# A nanobody against a bacterial hydrogenase maturation protease

Target, hydrogenase maturation protease: MGARVIGIGNPLRGDDGVGPAVVEALKRRGLPEGVEAVDGGQAGLGLVGLMEGADRVVLVDAAEMGAEPGAFRAFGPEEALMAGEALGCGVHGARVGVALRMAEALGCLPPDVKVVGVQPRQMGWGVGLSREVSQALPRVVRAVLEVLGSSCGSCIREE

Starting nanobody (numbered sequentially along the chain): QVQLVESGGGLVQAGGSLRLSCAASGSFSSDYFMGWYRQAPGKQRELVAAILSDGWKRYADSVKGRFTISRDNAKNTVYLQMNSLKPGDTAVYYCNLYSFTIKYPSDYWGQGTQVTVSS

Structure prediction before any mutation:
């Protein structure tokens, strides 16, 4: 079993490419043992299959959080569901929330799921991240790796 | 509110086939799955097969290759084609629709249809 980082978004739409950009950065940096990084597309119901079988999943997505562009935070699955449905967090938030609920109902939701949302500046057509999101990318990658470390099975309460 | 009408159960000899159908009526989200669960006497209800609204399918390992789930979108009806039936497939089969309207998921169940596979 292992961990999976799933980057969500369309790289042809500005900062909506942040999920794929994180996946690319992880691959260039070198993935930790037992971690794979995959493209999750635009958060279609295919996420259910992409999450299946992993012990841990980190989804990376652009998220409208009312914050400065490039700001980011991690959400647990319940918070991500609430944010995607009620608070407008995540450009793909409703679709991610649906996928999480479907995976749970089907008994294939990984035991440890986190969503890392990154505040976009703009998501119009065009390749490339805004300056703010691009500059935040190394910190987002580090946060993803930290989330993976803190969720390595029974490690949550270790000193 | 959603109502599920199941049909197609019955008695069949091992190696035979049955086709279950479940028609959904009422109002529900375009994001949903429909599927079949089964429960044998003294056992927990278990997933048999499910089909998501986008067409992605999931099967229990015990039925993979023998059962096929399909959907007629125009009629909101799912079918479970059960081939090469075994006595171990004997159970009450329940149609299920799980819908994700807003943050309150809705979980609907049919009344169940008996499938009995004689050896």
């Amino acid at each position: 079993m292992g961990a999976r980082v799933i980057g969500i978004g369309n790289p042809l739409r500005g900062d909506d490419g942040v999920g794929p950009a994180v996946v690319e950065a992880l691959k260039r940096r070198g993935l930790p043992e037992g971690v794979e990084a995959v493209d999750g597309g635009q958060a279609g119901l295919g996420l259910v299959g992409l999450m299946e079988g992993a012990d841990r999943v980190v989804l990376v997505d652009a998220a409208e959080m009312g914050a400065e562009p490039g700001a980011f935070r991690a959400f647990g699955p319940e918070e991500a569901l609430m944010a995607g449905e009620a608070l407008g967090c995540g450009v793909h938030g409703a679709r991610v929330g649906v996928a999480l609920r479907m995976a749970e109902a089907l008994g294939c939701l990984p035991p440890d799921v986190k969503v890392v949302g990154v505040q976009p500046r703009q998501m119009g057509w065009g390749v490339g991240l805004s300056r703010e999101v691009s500059q935040a990318l190394p910190r987002v990658v580090r946060a993803v790796l930290e989330v993976l470390g803190s969720s390595c099975g029974s490690c949550i309460r270790e000193e | 509110q959603v109502q599920l009408v199941e049909s197609g159960g019955g008695l069949v000899q091992a190696g035979g086939s049955l086709r279950l159908s479940c028609a959904a009526s009422g109002s529900f989200s375009s994001d949903y799955f429909m599927g079949w669960y089964r429960q044998a006497p003294g056992k927990q209800r278990e997933l048999v097969a499910a089909i998501l609204s986008d067409g992605w399918k999931r099967y229990a390992d015990s039925v993979k290759g023998r059962f096929t789930i399909s959907r007629d979108n125009a009629k909101n009806t799912v079918y479970l084609q059960m081939n090469s039936l075994k006595p171990g497939d004997t159970a009450v089969y329940y149609c299920n629709l799980y819908s994700f309207t807003i943050k309150y998921p809705s979980d609907y169940w049919g009344q169940g249809t008996q499938v009995t596979v004689s050896s």

All structures and effects described here were predicted by computation and judged at the binding interface; none was measured.

## The nanobody's face against the target helices

Round 1 introduced A50V in CDR2, and predicted binding was weaker than for the starting design, the first reference. The binder's Ala50 had only grazed target Leu106, and with valine the complex could not be modelled confidently. There may have been too little room for a branched side chain.

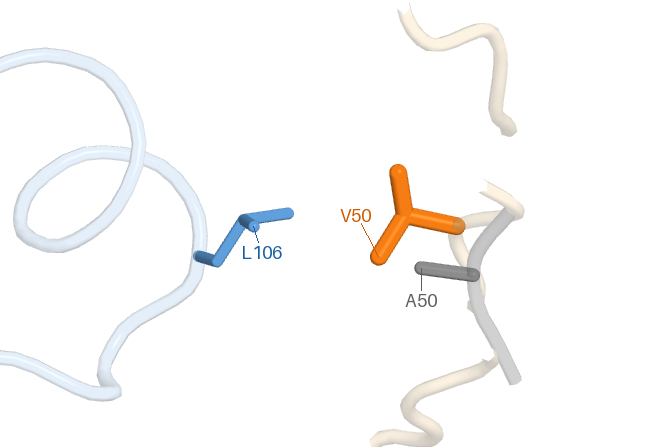
A50V beside target Leu106, with the old side chain gray, the new one orange and the target's residues blue. Only one of the repeated predictions is pictured each time, with dashes for its possible hydrogen bonds; the discussion ignores those that don't recur across predictions.

Round 2 combined F33V, F100W and P105W, which weakened predicted binding. Phe33 in CDR1 had rested on target Met102, Ala105 and Leu106, and Phe100 in CDR3 on target Val98, Arg101 and Met102; the binder's Pro105 had no lasting contact. Shrinking one aromatic residue and enlarging the other could have spoiled the fit to this largely nonpolar helical surface, but no reliable structure emerged to show it.

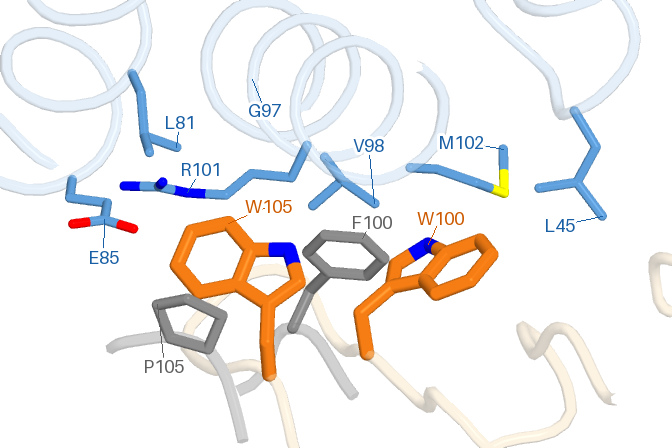
F100W and P105W with target residues including Val98, Arg101 and Met102.

F33Y, R58T and I102V together gave weaker predicted binding in round 3, with no dependable placement of the nanobody. Tyrosine added a hydroxyl to a ring lying on nonpolar residues. Threonine could not reproduce the salt bridge from Arg58 in CDR2 to target Glu52, while Ile102 in CDR3 had only brushed target Glu85. The effects could not be separated.

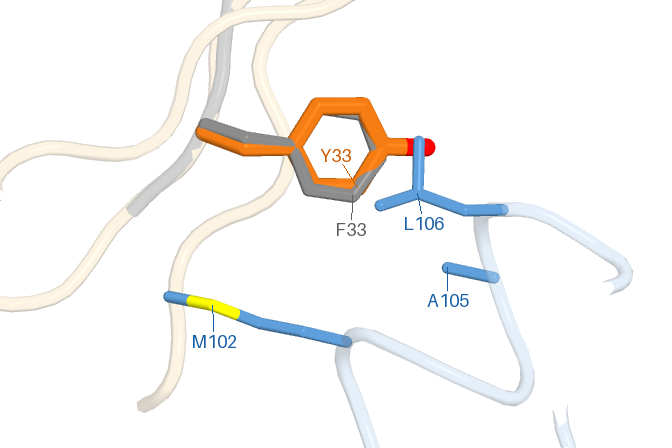
F33Y laid onto the reference pose, near target Met102, Ala105 and Leu106.

Round 4 tried D31E, L52V and S53D; predicted binding fell, and the binding mode became uncertain. In CDR1, Asp31 had formed a salt bridge with target Arg95 and touched target Val98. In CDR2, Leu52 had lain against target Leu45 and Val48, with Ser53 just reaching Leu45. Glutamate kept the charge at position 31, valine shortened position 52, and aspartate put a new charge at position 53. Any of these could have contributed.

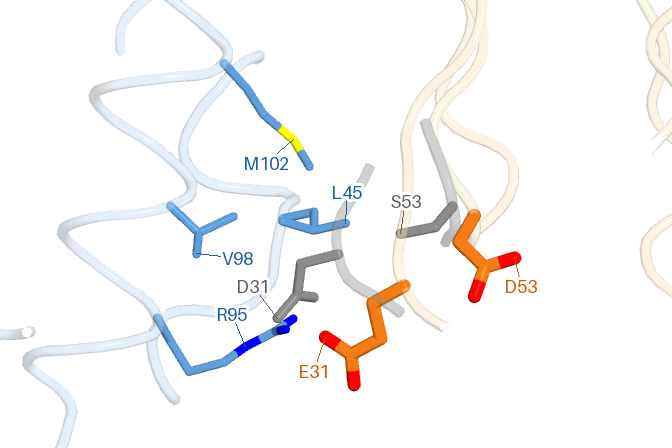
D31E and S53D laid onto the reference pose, with target Leu45, Arg95, Val98 and Met102.

With Y32K, F33Y and S53N, round 5 produced weaker predicted binding and no trustworthy complex. The binder's Tyr32 had only skimmed target Met102, so lysine may have brought a charge near a nonpolar side chain. F33Y had now appeared in two weaker variants, although never alone.

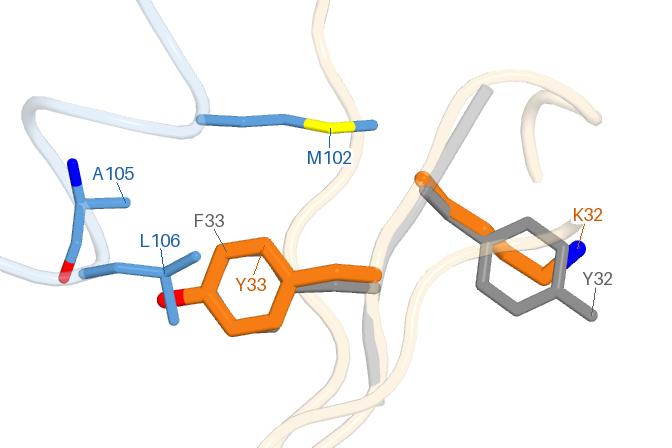
F33Y and Y32K laid onto the reference pose, beside target Met102, Ala105 and Leu106.

Y32W, in round 6, left predicted binding about the same. Like the tyrosine, tryptophan made only glancing contact with target Met102, though it also brushed target Leu45. The binder's Leu52 traded target Leu45 for Leu106, and its Ile102 settled against target Glu85. The larger ring apparently shuffled contacts without a net benefit.

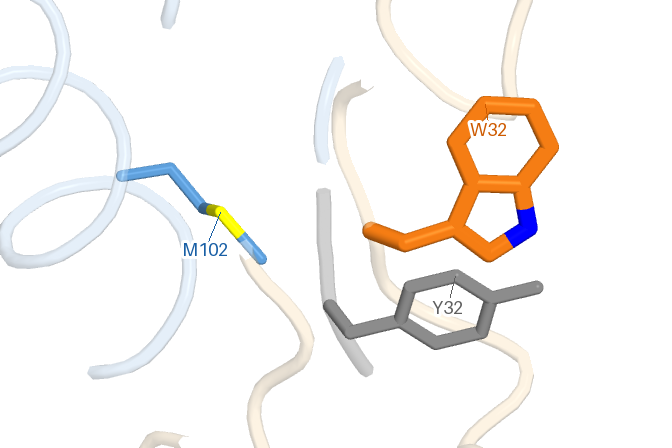
Y32W next to target Met102.

Round 7 tested S53D alone, and predicted binding was weaker. The serine's light touch on target Leu45 gave way to a complex that could not be placed with confidence. A carboxylate next to leucine may lose water without gaining a polar partner. This mutation could by itself have explained round 4, and the starting design remained the reference.

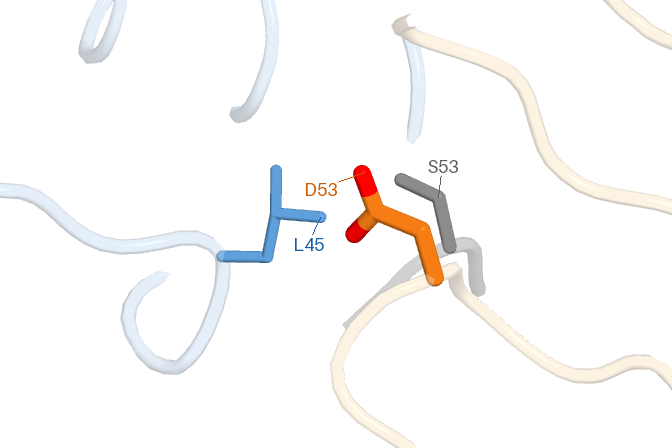
S53D laid onto the reference pose, near target Leu45.

## The loop residues Glu52 and Cys108 of the target

Round 8 made R58K, and predicted binding was stronger. Lysine kept both the arginine's salt bridge with target Glu52 and its contact with target Cys108, while the binder's Leu52 gained contact with target Leu106. The slimmer positive side chain perhaps let CDR2 sit more snugly. This variant became the reference.

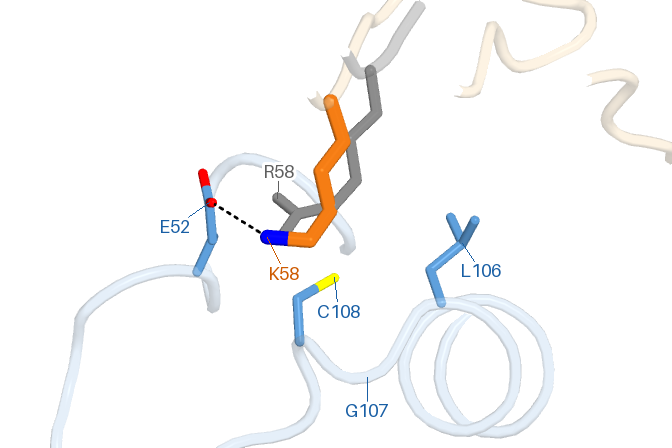
R58K with target Glu52, Leu106, Gly107 and Cys108.

## CDR3 and the surface around target Arg101

D54N, K103D and P105S came together in round 9 and strengthened predicted binding. In CDR2, Asn54 stayed against target Leu45 but lacked the aspartate's hydrogen bond to the backbone of target Gly46. In CDR3, neither Lys103 nor Pro105 had made a steady contact. Now Asp103 lay near the like charge of target Glu85, ordinarily a drawback, and Ser105 grazed target Arg101.

Elsewhere, the backbone of the binder's Thr101 gained a hydrogen bond to target Arg101, Ile102 met target Ala94, and Leu52 reached target Met102. The binder's Tyr98 left target Met102, and Phe100 left target Val98. Removing the rigid proline may have let CDR3 settle differently, but no mutation could be credited individually. All three entered the reference.

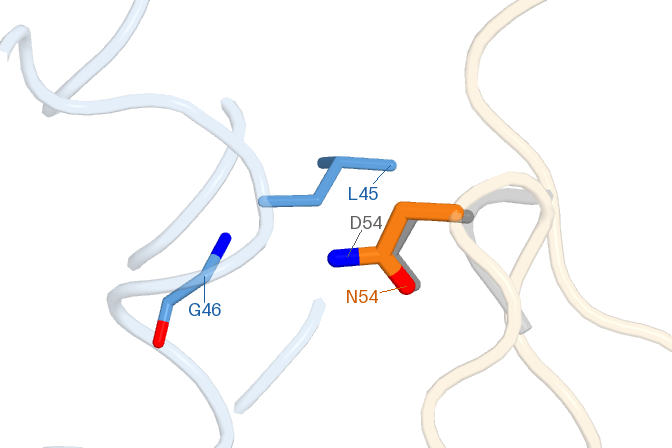
D54N beside target Leu45 and Gly46.

In round 10, S106T made no appreciable difference to predicted binding. Neither serine nor threonine at this CDR3 position engaged the target steadily, so the added methyl group presumably had nothing to meet. The reference kept serine.

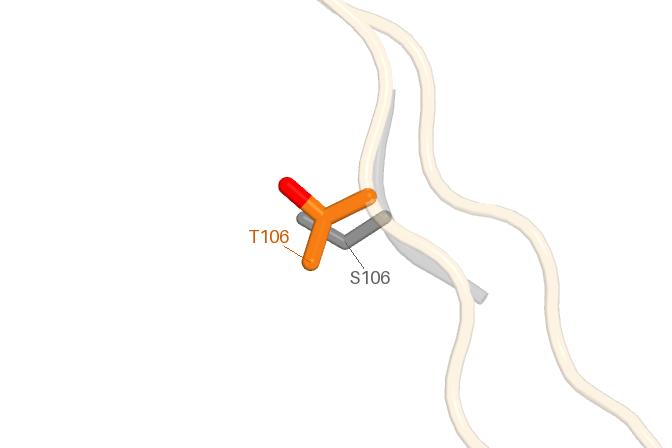
S106T, with no target residue close enough to be drawn.

Predicted binding held roughly level with Y98D in round 11. The binder's Tyr98 had leaned on target Ala105, which the shorter aspartate scarcely reached, and Asp31 picked up contact with target Leu45. The ring therefore seemed dispensable, or its loss was offset. Tyrosine stayed in the reference.

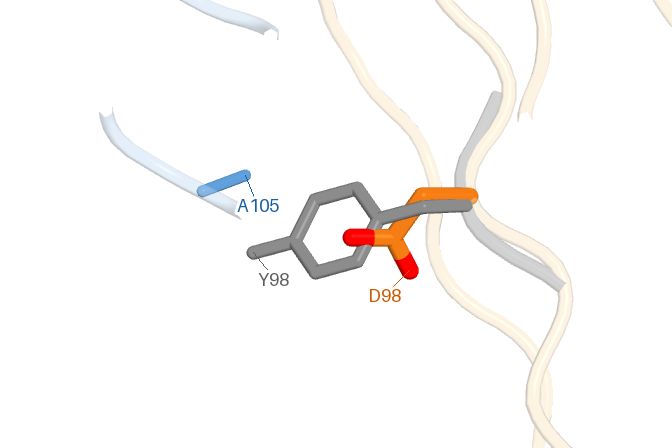
Y98D near target Ala105.

Round 12 brought Y104F, with predicted binding essentially unchanged. The binder's residue 104 formed a hydrogen bond to target Arg101 through its backbone both before and after, which probably explained why the hydroxyl could go. The mutation was not carried forward.

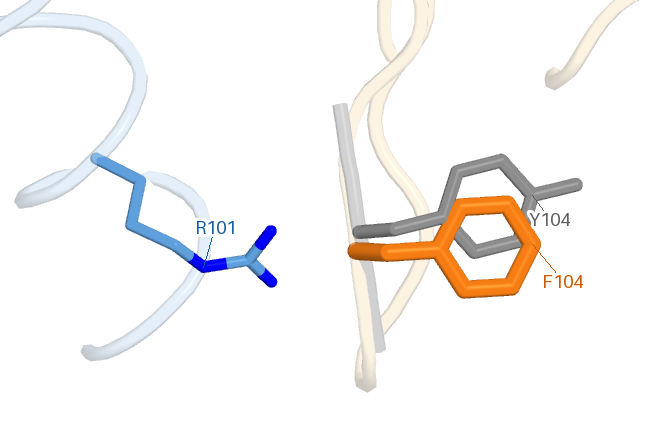
Y104F alongside target Arg101.

S105W weakened predicted binding in round 13. Tryptophan lay against target Arg101, which serine had only brushed, and Phe100 regained target Val98. However, the backbone hydrogen bonds from the binder's Thr101, Ile102 and Tyr104 to Arg101 disappeared. The bulky ring seemed to have bought its own contact at the cost of more valuable polar ones, and serine was retained.

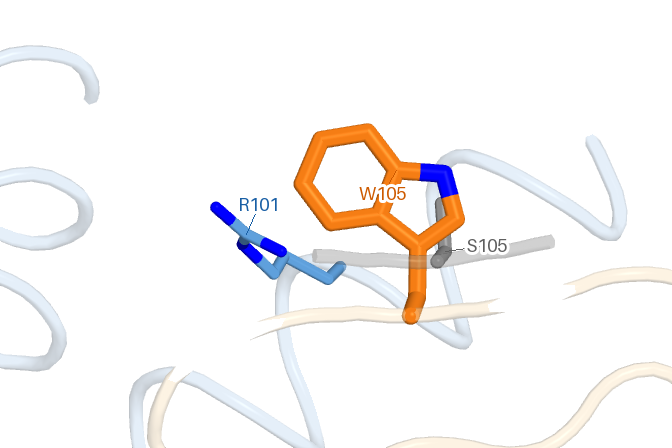
S105W beside target Arg101.

For round 14, L52A, Y98V and I102F were combined, and predicted binding came out weaker. The binder's Leu52 had covered target Val48, Met102 and Leu106, whereas alanine hardly reached Met102. Valine at binder position 98 lost target Ala105, while Phe102 preserved the isoleucine's contact with target Ala94 and its backbone hydrogen bond to target Arg101.

The binder's Trp56 and Lys58 gained target Leu106, but Thr101 and Tyr104 lost their backbone bonds to Arg101. Thinner nonpolar packing and the missing bonds were both plausible causes, and none of the mutations was kept.

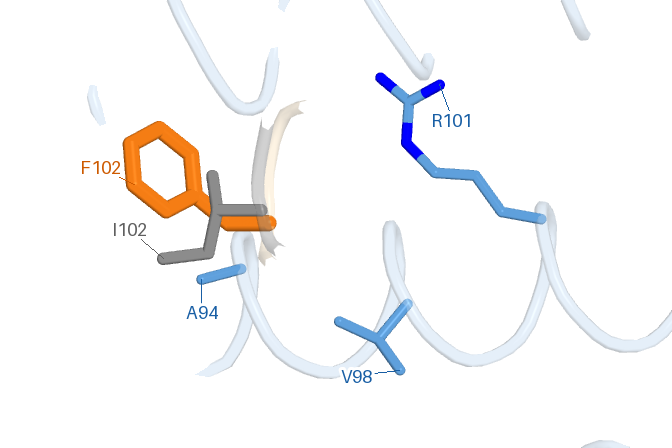
I102F with target Ala94, Val98 and Arg101.

Round 15 joined W56K, F100Y and Y104W, and predicted binding was far weaker, with no credible arrangement of the complex. Trp56 in CDR2 had spread over target Val48, Gly49 and Glu52. Glycine leaves room for a flat ring to approach a helix closely, a fit that lysine would struggle to copy. Phe100 had contacted target Arg101, Met102 and Ala105, where a hydroxyl might be unwelcome, and Tyr104 had bonded to Arg101 through its backbone. The damage could not be assigned to one position.

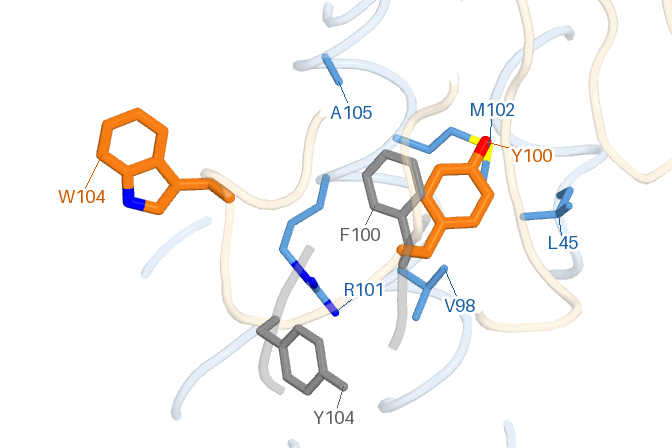
F100Y and Y104W laid onto the reference pose, with target Leu45, Val98, Arg101, Met102 and Ala105.

## The nonpolar surface around target Leu45 and Val98

D31G alone made predicted binding far weaker in round 16. In the reference, Asp31 rested against target Val98, its early salt bridge no longer evident; glycine made no lasting contact. The binder's Phe100 took up Val98, and the backbone hydrogen bonds from Thr101, Ile102 and Tyr104 to target Arg101 were lost, as in round 13. Removing a CDR1 side chain thus appeared to unsettle CDR3, and aspartate was kept.

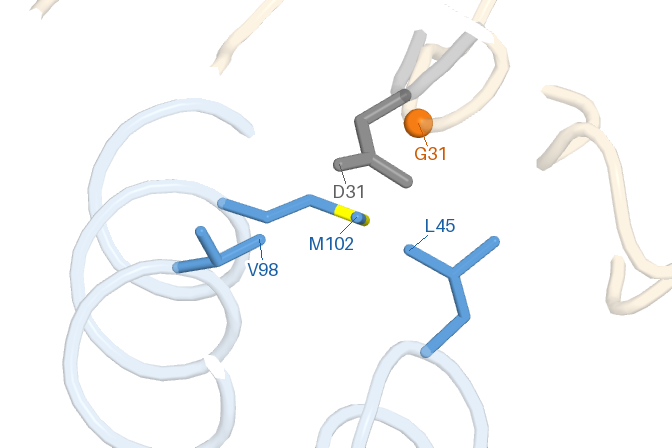
D31G near target Leu45, Val98 and Met102.

Round 17 tested L52V by itself, and predicted binding grew stronger. Leucine had touched target Val48, Met102 and Leu106; valine kept Met102 and reached target Leu45 instead of the others. The binder's Asp31 also gained Leu45, and Lys58 moved from target Cys108 to Leu106. A compact branched side chain may have let its neighbours draw closer while still filling the space. Valine had been part of the weaker round 4 variant, but in a different background and alongside S53D. Here it joined the reference.

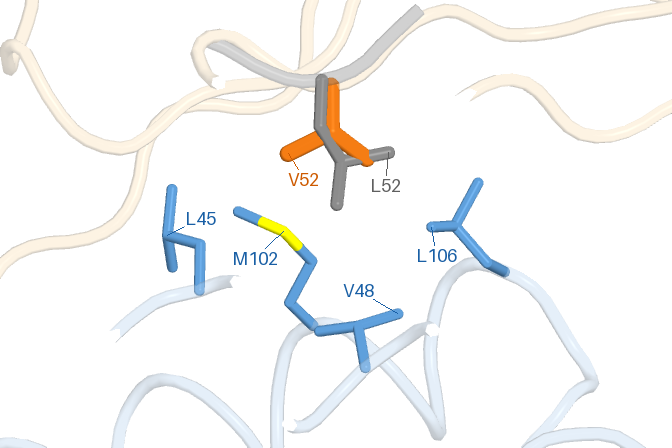
L52V among target Leu45, Val48, Met102 and Leu106.

With I102V in round 18, predicted binding stayed about level. Valine matched the isoleucine's contact with target Ala94 and its backbone hydrogen bond to target Arg101, so the extra carbon seemed to matter little. The reference kept isoleucine.

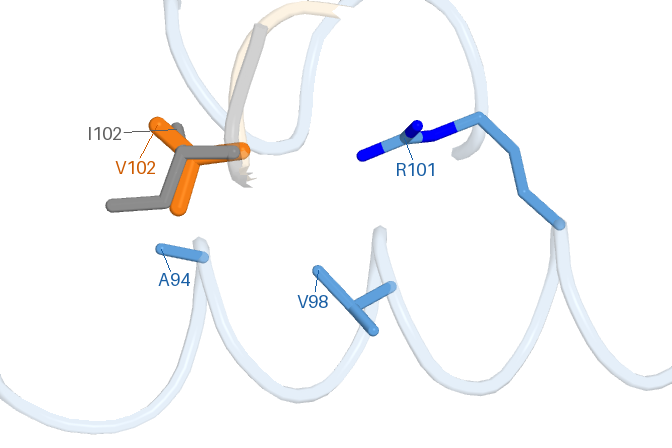
I102V with target Ala94, Val98 and Arg101.

## The whole interface

The best design was the round 17 variant, carrying L52V, D54N, R58K, K103D and P105S. Its predicted binding was far stronger than that of the start, and its modelled interface was moderately confident.

Final nanobody: QVQLVESGGGLVQAGGSLRLSCAASGSFSSDYFMGWYRQAPGKQRELVAAIVSNGWKKYADSVKGRFTISRDNAKNTVYLQMNSLKPGDTAVYYCNLYSFTIDYSSDYWGQGTQVTVSS

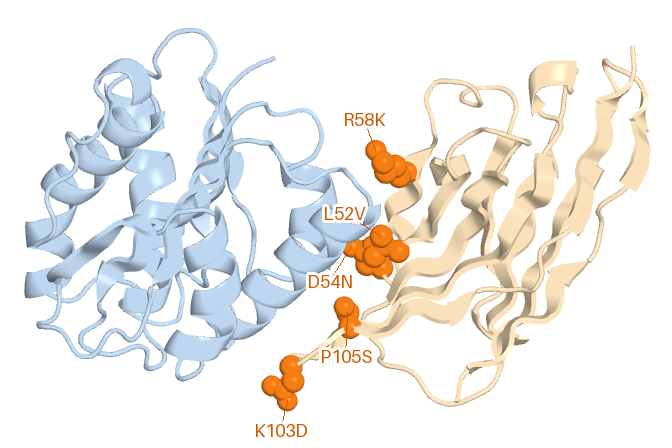
The whole final complex, with the target pale blue, the binder pale orange and the side chains that differ from the start as orange spheres.

The predictions favored nonpolar cover for the target's helices: the binder's Phe33 on Met102, Ala105 and Leu106, Phe100 on Arg101, Met102 and Ala105, and Trp56 over Val48 and Gly49. These rings were changed only in combinations, so their individual worth remained uncertain. Binder position 52 did best with valine, against target Leu45 and Met102, and position 58 with lysine, paired with target Glu52.

The predictions also favored a CDR3 whose backbone at Thr101, Ile102 and Tyr104 could bond to target Arg101, apparently helped by Asp31 in CDR1 and a small residue at binder position 105. Binder positions 32, 98, 102, 104 and 106 tolerated the single mutations tried. The binder changes to avoid, on these predictions, were valine at 50, aspartate at 53, tryptophan at 105 and, above all, glycine at 31.